Tuning a minibinder against a Cuscuta HMA domain-containing protein

The target is an HMA domain-containing protein from Cuscuta sect. Cleistogrammica.

Target sequence: MSNHEVCGMEMRINLDCPACCKKMDRILLRMKEIEKRKIDGKNNMVVVCGRFDYAEVAIKIRKKMRRRVEILDVQMFTAQPE

Starting binder sequence: MSLREEARRAFERWAEEEGDLGPEERRELLRIYEEYAERFGVKAAANFFVRDPDESPEEFRRRARESGRRLIRRAQ

Computed backbone of the complex, before any changes:
Amino acid sequence: MSNHEVCGMEMRINLDCPACCKKMDRILLRMKEIEKRKIDGKNNMVVVCGRFDYAEVAIKIRKKMRRRVEILDVQMFTAQPE
Amino acid sequence: MSLREEARRAFERWAEEEGDLGPEERRELLRIYEEYAERFGVKAAANFFVRDPDESPEEFRRRARESGRRLIRRAQ
């Protein structure tokens, strides 16, 4: 029962090539805790949304992509669709 | 133990490994590390403040400063 807060996290990560963007999309798709994602390869930005521990997600992405991840912002939302 | 205390201890361990920081640089980097850790947690800071094998100390300090500027402007 507890509060199920949705976390939105914005990250900067090098996505200079189309293959990198495809790899990122595949990685995020397989992470069930991620409910929504937006990859902006042009600006080296990734936004993810879901019910997760954001530090763990950033660690997973760094390890899977083998490149540095900078967290730019984290926001918590109440999931109340109307 | 507070998040700030945890962050300081983690930073001190990292700074010992770097070994070659001037007092001014150490103070600046500590402040950035603390801000990042206060905003995102010590685990996230440790994940970001890791120098890659092919990254020079100067390159690492440059990106840390850029991240700190971003954080300080937002914390305003």
């Amino acid at each position: 029962m507890s509060n199920h807060e949705v976390c939105g996290m914005e990250m900067r990560i090098n996505l200079d090539c189309p293959a990198c963007c495809k790899k990122m999309d595949r990685i995020l798709l397989r992470m069930k805790e991620i409910e929504k994602r937006k990859i902006d390869g042009k600006n080296n930005m990734v936004v993810v949304c879901g019910r997760f521990d954001y530090a763990e997600v950033a660690i997973k992405i760094r390890k899977k992509m083998r490149r540095r991840v900078e967290i730019l912002d984290v926001q918590m939302f109440t999931a109340q669709p109307e | 133990m507070s998040l700030r205390e945890e962050a300081r201890r983690a930073f001190e361990r990292w700074a010992e490994e770097e070994g070659d920081l001037g007092p001014e640089e150490r103070r600046e980097l500590l402040r950035i590390y603390e801000e990042y850790a206060e905003r995102f947690g010590v685990k996230a800071a440790a994940n970001f403040f890791v120098r890659d094998p092919d990254e020079s100390p100067e390159e690492f300090r440059r990106r840390a400063r850029e991240s700190g500027r971003r954080l300080i402007r937002r914390a305003q």

Every structure and outcome here reflects a computer model's view of the interface, not a laboratory measurement.

Problem: Arg63Tyr replaces an arginine in binder helix 4 that rests against target Arg68, putting like charges side by side. Is this candidate predicted to bind more tightly than the starting design?

Solution: Yes, more tightly, and it becomes the incumbent, the design on which further mutations are made. Tyr63 packs against target Arg12 and Arg68 and hydrogen-bonds to target Glu70. Binder Phe48 gains contact with Arg68, while binder Asp52 loses it. Trading charge repulsion for aromatic packing probably explains the gain.

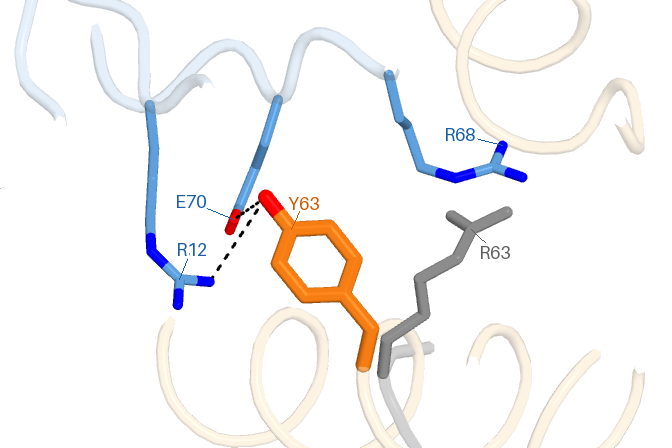
Arg63Tyr, with the old side chain in gray, the new one in orange, and target Arg12, Arg68 and Glu70 in blue. The close-ups each come from a single predicted structure, whose polar contacts are dashed; the text counts only contacts that most of the models share.

Problem: Phe49Met changes a residue in binder helix 3 that only grazes target Arg68. Would the candidate be expected to bind less well than the incumbent?

Solution: Yes, less well. Met49 makes no lasting target contact, binder Phe48 loses its packing on target Arg68 and Glu70, and binder Tyr63 loses its hydrogen bond. The Phe49 ring may help position its neighbors.

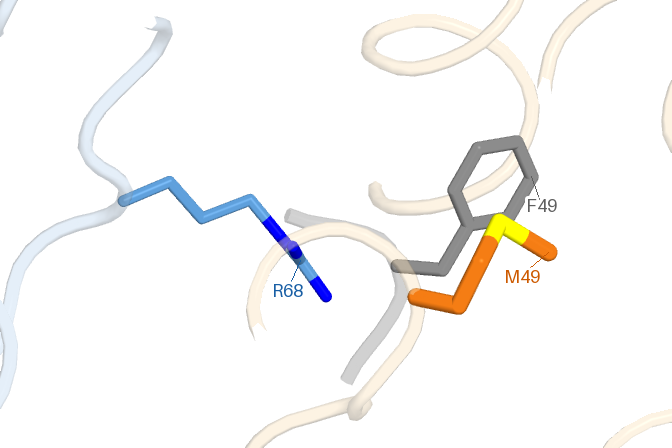
Phe49Met, shown with target Arg68.

Problem: Tyr36Ile, in binder helix 2, replaces a tyrosine that hydrogen-bonds to the backbone of target Ile71. Could this cost the binder some of its predicted grip?

Solution: Yes, the grip loosens greatly, and the model cannot place the binder with confidence. Isoleucine is shorter and has no hydroxyl, so it presumably cannot provide the same anchor on the target's strand.

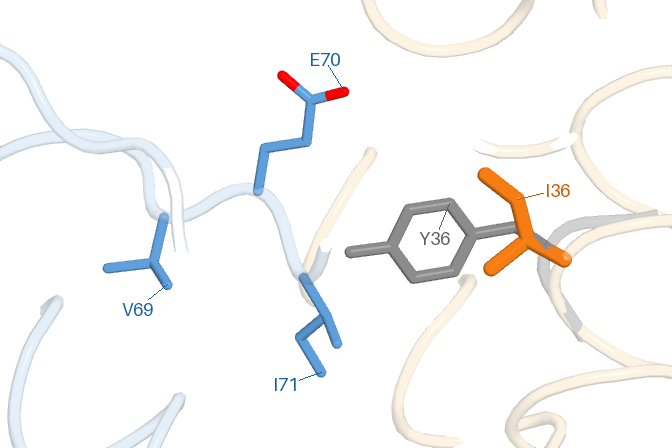
Tyr36Ile laid onto the incumbent's pose, with target Val69, Glu70 and Ile71.

Problem: Ser67Asp alters a serine in binder helix 4 that touches and hydrogen-bonds to target Glu70. Is predicted binding up, down or flat?

Solution: Down, by a lot. Asp67 still touches Glu70, but the hydrogen bond is gone, as is the one from binder Tyr63. Repulsion between the acids likely outweighs new packing elsewhere on target Leu72.

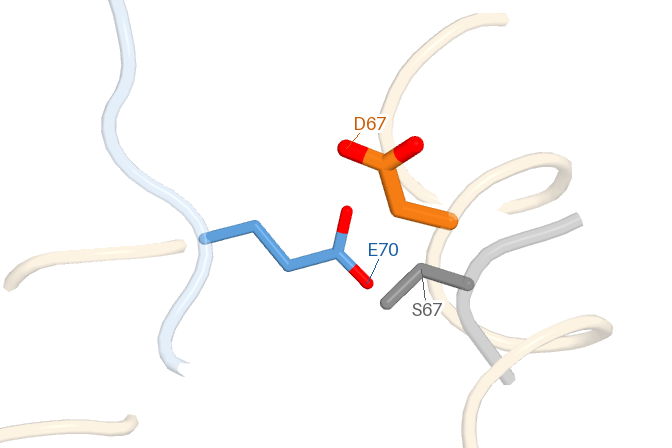
Ser67Asp, shown with target Glu70.

Problem: Phe40Asn and Asp52Phe come together. In binder helix 2, Phe40 lies against target Ile71, Asp73 and Val74, and its backbone hydrogen-bonds to target Tyr54. Asp52, in a binder loop, forms a salt bridge with target Arg62. Is the pair a predicted help, a hindrance or neither?

Solution: A major hindrance, leaving no reliable bound arrangement. Losing either the hydrophobic ring or the charge pairing could be responsible, and this candidate cannot separate them.

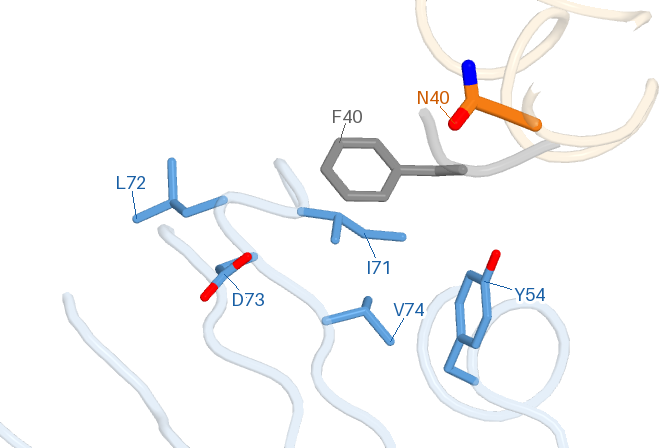
Phe40Asn laid onto the incumbent's pose, with target Tyr54, Ile71, Leu72, Asp73 and Val74.

Problem: Ala44Val enlarges a residue in binder helix 3 that lightly brushes target Ala55 and Ile71. Does the modelled candidate bind more tightly than the incumbent?

Solution: No, far less tightly. Val44 packs against target Tyr54 and Ile71, but binder Tyr36 loses its hydrogen bond, and binder Lys43 and Phe48 lose some packing. The branched side chain may act as a wedge where there is little room.

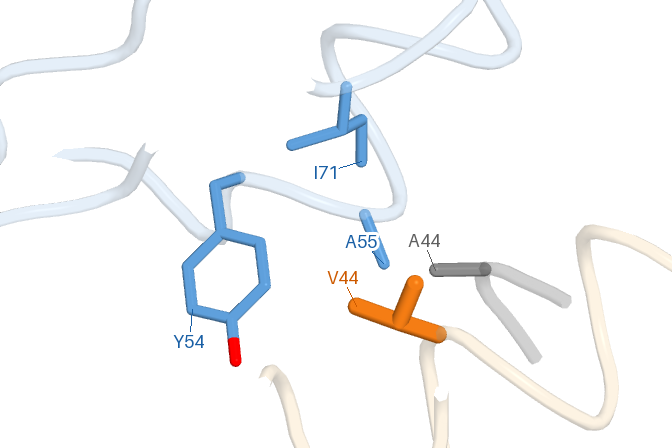
Ala44Val, shown with target Tyr54, Ala55 and Ile71.

Problem: Arg39Glu reverses a charge in binder helix 2, where the arginine just skims target Tyr54, Leu72 and Asp73. Would the candidate be predicted to bind less well?

Solution: Yes, much less well, and its position on the target becomes uncertain. A glutamate near target Asp73 would plausibly be repelled, since charges act even without close packing.

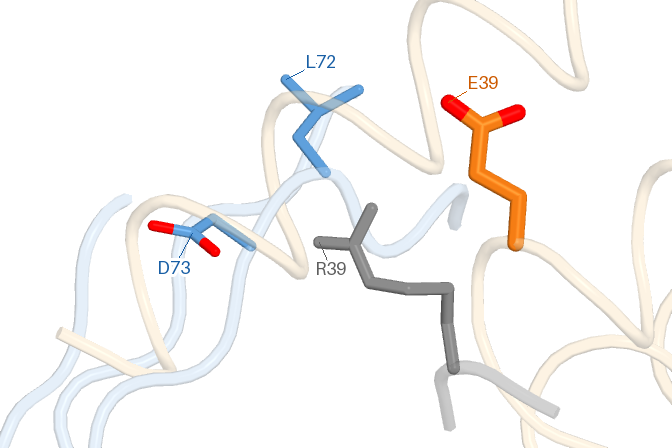
Arg39Glu laid onto the incumbent's pose, with target Leu72 and Asp73.

Problem: Phe49Tyr adds a hydroxyl to the ring in binder helix 3 that grazes target Arg68. Could the binder lose some of its modelled grip?

Solution: Yes, the grip loosens. Tyr49 grazes Arg68 just as phenylalanine does, so the contacts do not explain the drop.

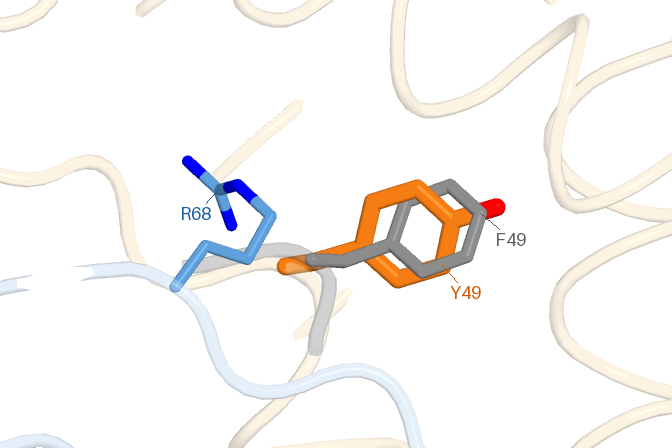
Phe49Tyr, shown with target Arg68.

Problem: Arg39Tyr is paired with Phe48Tyr. Binder Arg39 skims target Tyr54, Leu72 and Asp73. Phe48, in binder helix 3, presses against target Arg68 and Glu70 and hydrogen-bonds to Arg68 through its own backbone. Does computed binding go up, go down or stay flat?

Solution: Down, steeply. Tyr39 finds no stable contact, and Tyr48 keeps the backbone bond and the Glu70 contact but stops packing against Arg68. The lost charge, the added hydroxyl at position 48, or both could be to blame.

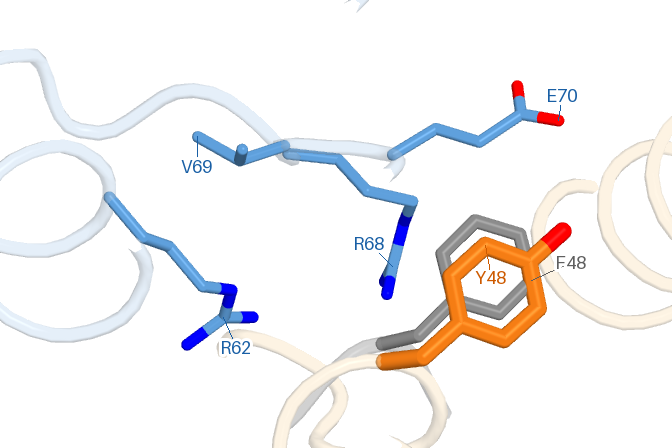
Phe48Tyr, shown with target Arg62, Arg68, Val69 and Glu70.

Problem: Leu3Ile in binder helix 1 accompanies Ile72Arg in binder helix 4. Neither original residue keeps contact with the target. What is the model's verdict: help, hindrance or neither?

Solution: A help, and this candidate is the new incumbent. The new residues make no steady target contact either, but binder Arg74 gains a salt bridge with target Glu10, and binder Phe40 now packs against target Leu72. The effect seems indirect, perhaps a shift in how the helices sit, and cannot be credited to either mutation alone.

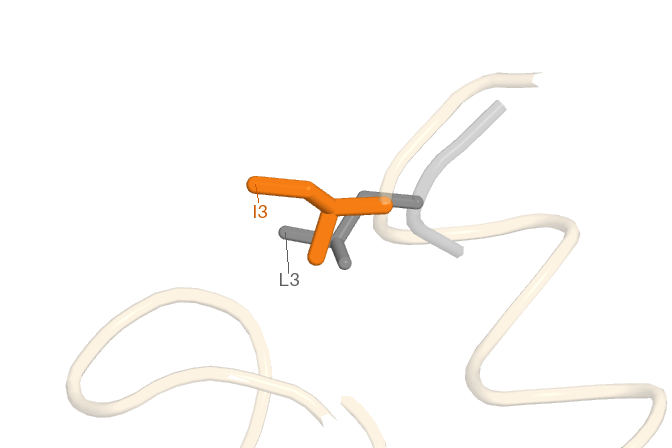
Leu3Ile, with no target residue near enough to draw.

Problem: Lys43Leu replaces a lysine in binder helix 3 that forms salt bridges with target Asp53 and Glu56 and lies along target Ala55, Glu56 and Ile59. Is the candidate expected to bind more tightly?

Solution: No, less tightly. Leu43 keeps the packing on Ala55 and Ile59 but cannot form salt bridges. Lysine seems to suit this mixed patch because it offers both a hydrophobic stem and a charged tip.

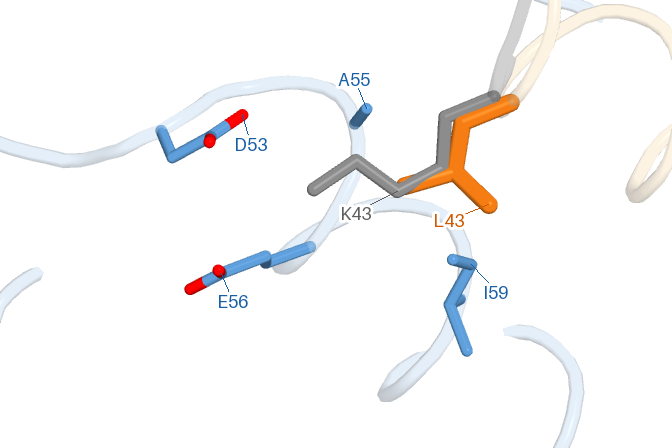
Lys43Leu, shown with target Asp53, Ala55, Glu56 and Ile59.

Problem: Phe48Ser removes the ring in binder helix 3 that covers target Arg68 and Glu70, at a residue whose backbone also bonds to Arg68. Would predicted binding suffer?

Solution: Yes, it weakens. Ser48 trades those contacts for a hydrogen bond to the backbone of target Val69, and contacts shift at binder Tyr36, Phe40, Lys43 and Asn47. The small polar group apparently cannot make up for the ring's broad surface.

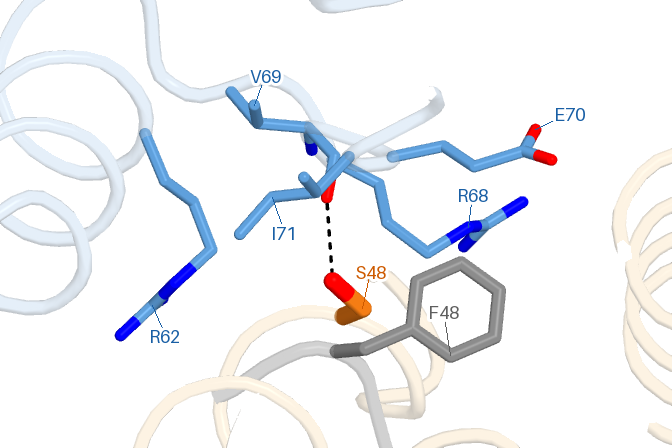
Phe48Ser, shown with target Arg62, Arg68, Val69, Glu70 and Ile71.

Problem: Glu55Asp shortens a binder loop residue that forms a salt bridge with target Arg68. Could that cost some predicted grip?

Solution: Yes, a great deal, and the model no longer settles on a dependable placement. The charge is unchanged, which suggests that reach or loop shape matters: aspartate may be too short to meet Arg68.

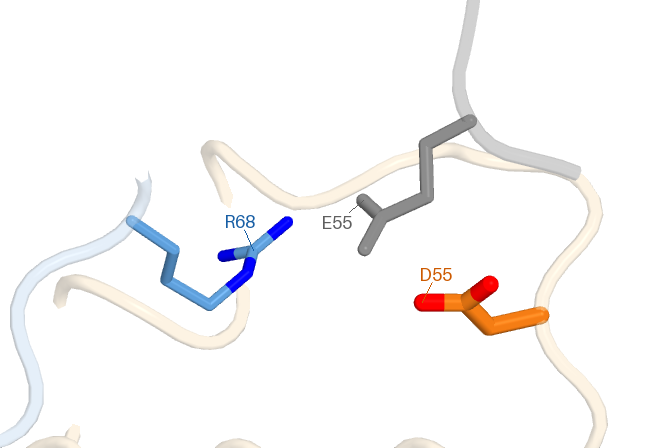
Glu55Asp laid onto the incumbent's pose, with target Arg68.

Problem: Val50Asp changes a binder loop residue that leans on target Arg62 and hydrogen-bonds through its backbone to target Arg62 and Arg68. Up, down or flat for modelled binding?

Solution: Up, and the candidate takes over as incumbent. Asp50 keeps the backbone bonds and gives up the packing, while binder Tyr36 gains packing on target Ile71. A negative charge probably suits the neighboring arginines, although no direct salt bridge appears.

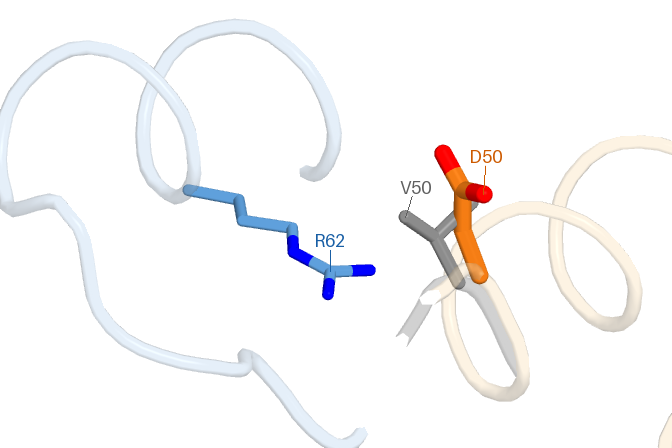
Val50Asp, shown with target Arg62.

Problem: Tyr36Val and Phe48Thr remove rings from binder helices 2 and 3. Tyr36 touches target Ile71 and bonds to its backbone, while Phe48 lies against target Arg68 and Glu70. Is this predicted to help, hinder or do neither?

Solution: It hinders, severely. Val36 has no lasting target contact, Thr48 keeps only its backbone bond to Arg68, and binder Arg39 loses a salt bridge with target Asp73. Both mutations may contribute, since replacing either ring alone with another residue also weakens predicted binding.

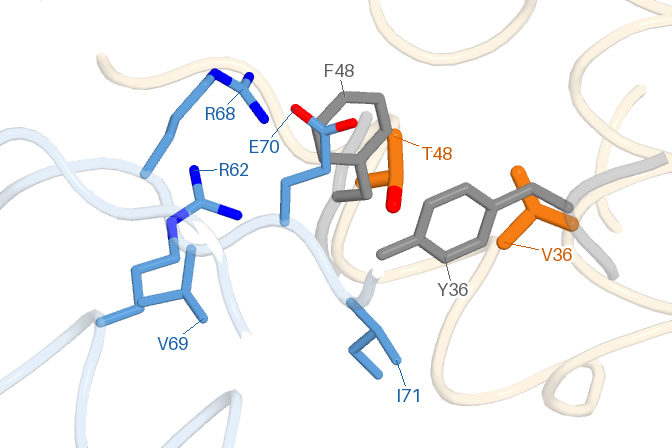
Phe48Thr and Tyr36Val, shown with target Arg62, Arg68, Val69, Glu70 and Ile71.

Problem: Arg70Glu reverses a charge in binder helix 4. The arginine forms a salt bridge with target Glu70 but also sits against the like-charged target Arg12. Does the candidate bind more tightly in the prediction?

Solution: No, far less tightly. The new glutamate merely brushes target Leu72, and binder Tyr36, Lys43 and Asp50 also lose contacts. Pairing with the target's Glu70 seems to matter more than relieving repulsion from its Arg12.

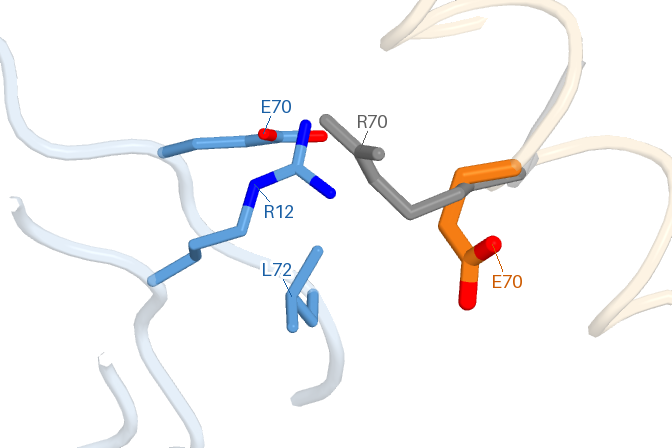
Binder Arg70Glu, shown with target Arg12, Glu70 and Leu72.

Problem: Asn47Glu puts an acid in binder helix 3, where asparagine rests on target Ile59 and bonds through its backbone to target Arg62. Would the candidate be expected to bind less well?

Solution: Yes, much less well. Glu47 keeps those contacts and even adds a salt bridge with Arg62, while binder Arg74 loses its hydrogen bond to the backbone of target Leu72. These changes do not readily explain so large a drop.

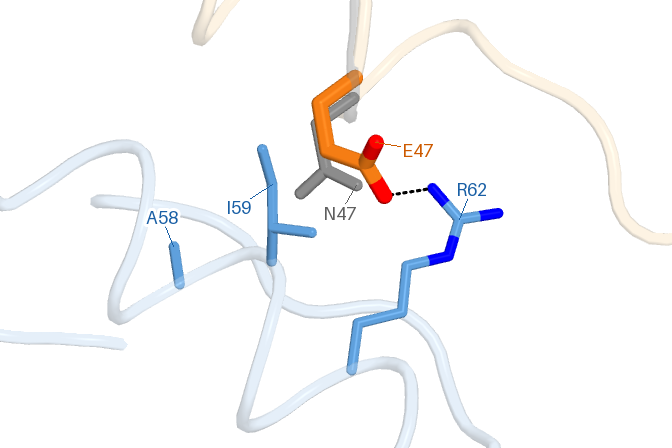
Asn47Glu, shown with target Ala58, Ile59 and Arg62.

Problem: Tyr63Arg restores the starting residue in binder helix 4, where tyrosine now packs against target Arg68 and Glu70. Could this cost the binder some of its computed grip?

Solution: Yes, the grip loosens sharply. Arg63 again brings positive charge up to target Arg68, and binder Phe60 loses its packing there. Binder Asp50 gains a salt bridge with target Arg62, but the renewed repulsion likely dominates.

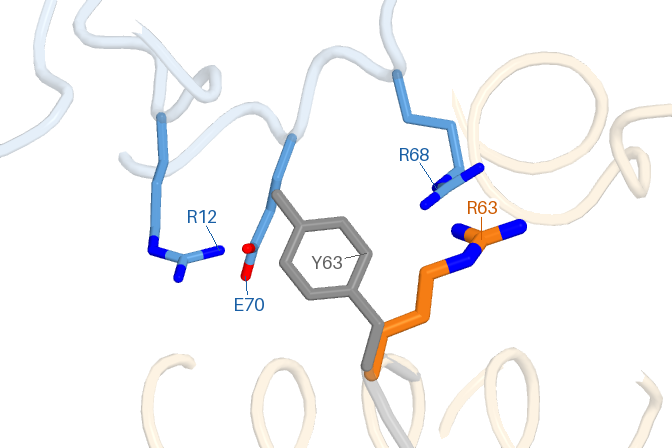
Tyr63Arg, shown with target Arg12, Arg68 and Glu70.

The best design overall carries Leu3Ile, Val50Asp, Arg63Tyr and Ile72Arg. It is predicted to bind far better than the starting design, with a confidently modelled interface.

Final binder sequence: MSIREEARRAFERWAEEEGDLGPEERRELLRIYEEYAERFGVKAAANFFDRDPDESPEEFRRYARESGRRLRRRAQ

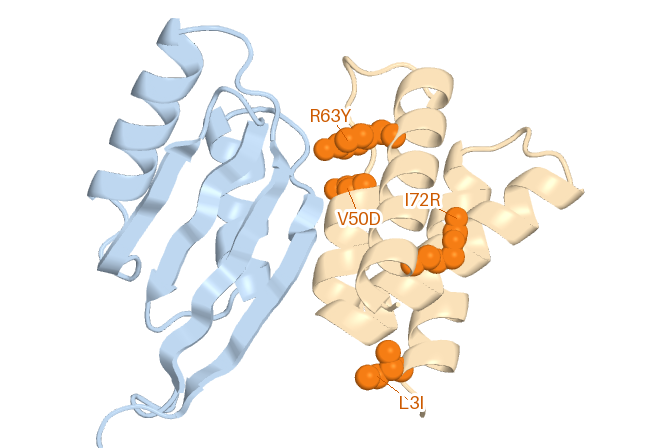
The final complex, with the target in pale blue, the binder in pale orange and the side chains that differ from the start as orange spheres.

Against this target, the predictions favor aromatic side chains along the strand and loop running from target Arg68 to Val74. Binder Tyr36 bonds to the backbone of Ile71 in that stretch, binder Phe40 covers Ile71 through Val74, and binder Phe48, Phe60 and Tyr63 gather around Arg68.

They also favor matched charges: binder Lys43 with target Asp53 and Glu56, and binder Arg39, Arg70 and Arg74 with target Asp73, Glu70 and Glu10, respectively. Near target Arg62 and Arg68, they prefer acids in the binder's loop, with aspartate at 50 and the longer glutamate at 55. Elsewhere in the binder, they favor a small alanine at 44, neutral asparagine at 47, phenylalanine at 49 and a hydrogen-bonding serine at 67.

What the predictions discourage is removing the interface rings, adding bulk at binder position 44, placing arginine at position 63 beside target Arg68, or facing the target's acids with acids at binder positions 39, 67 and 70.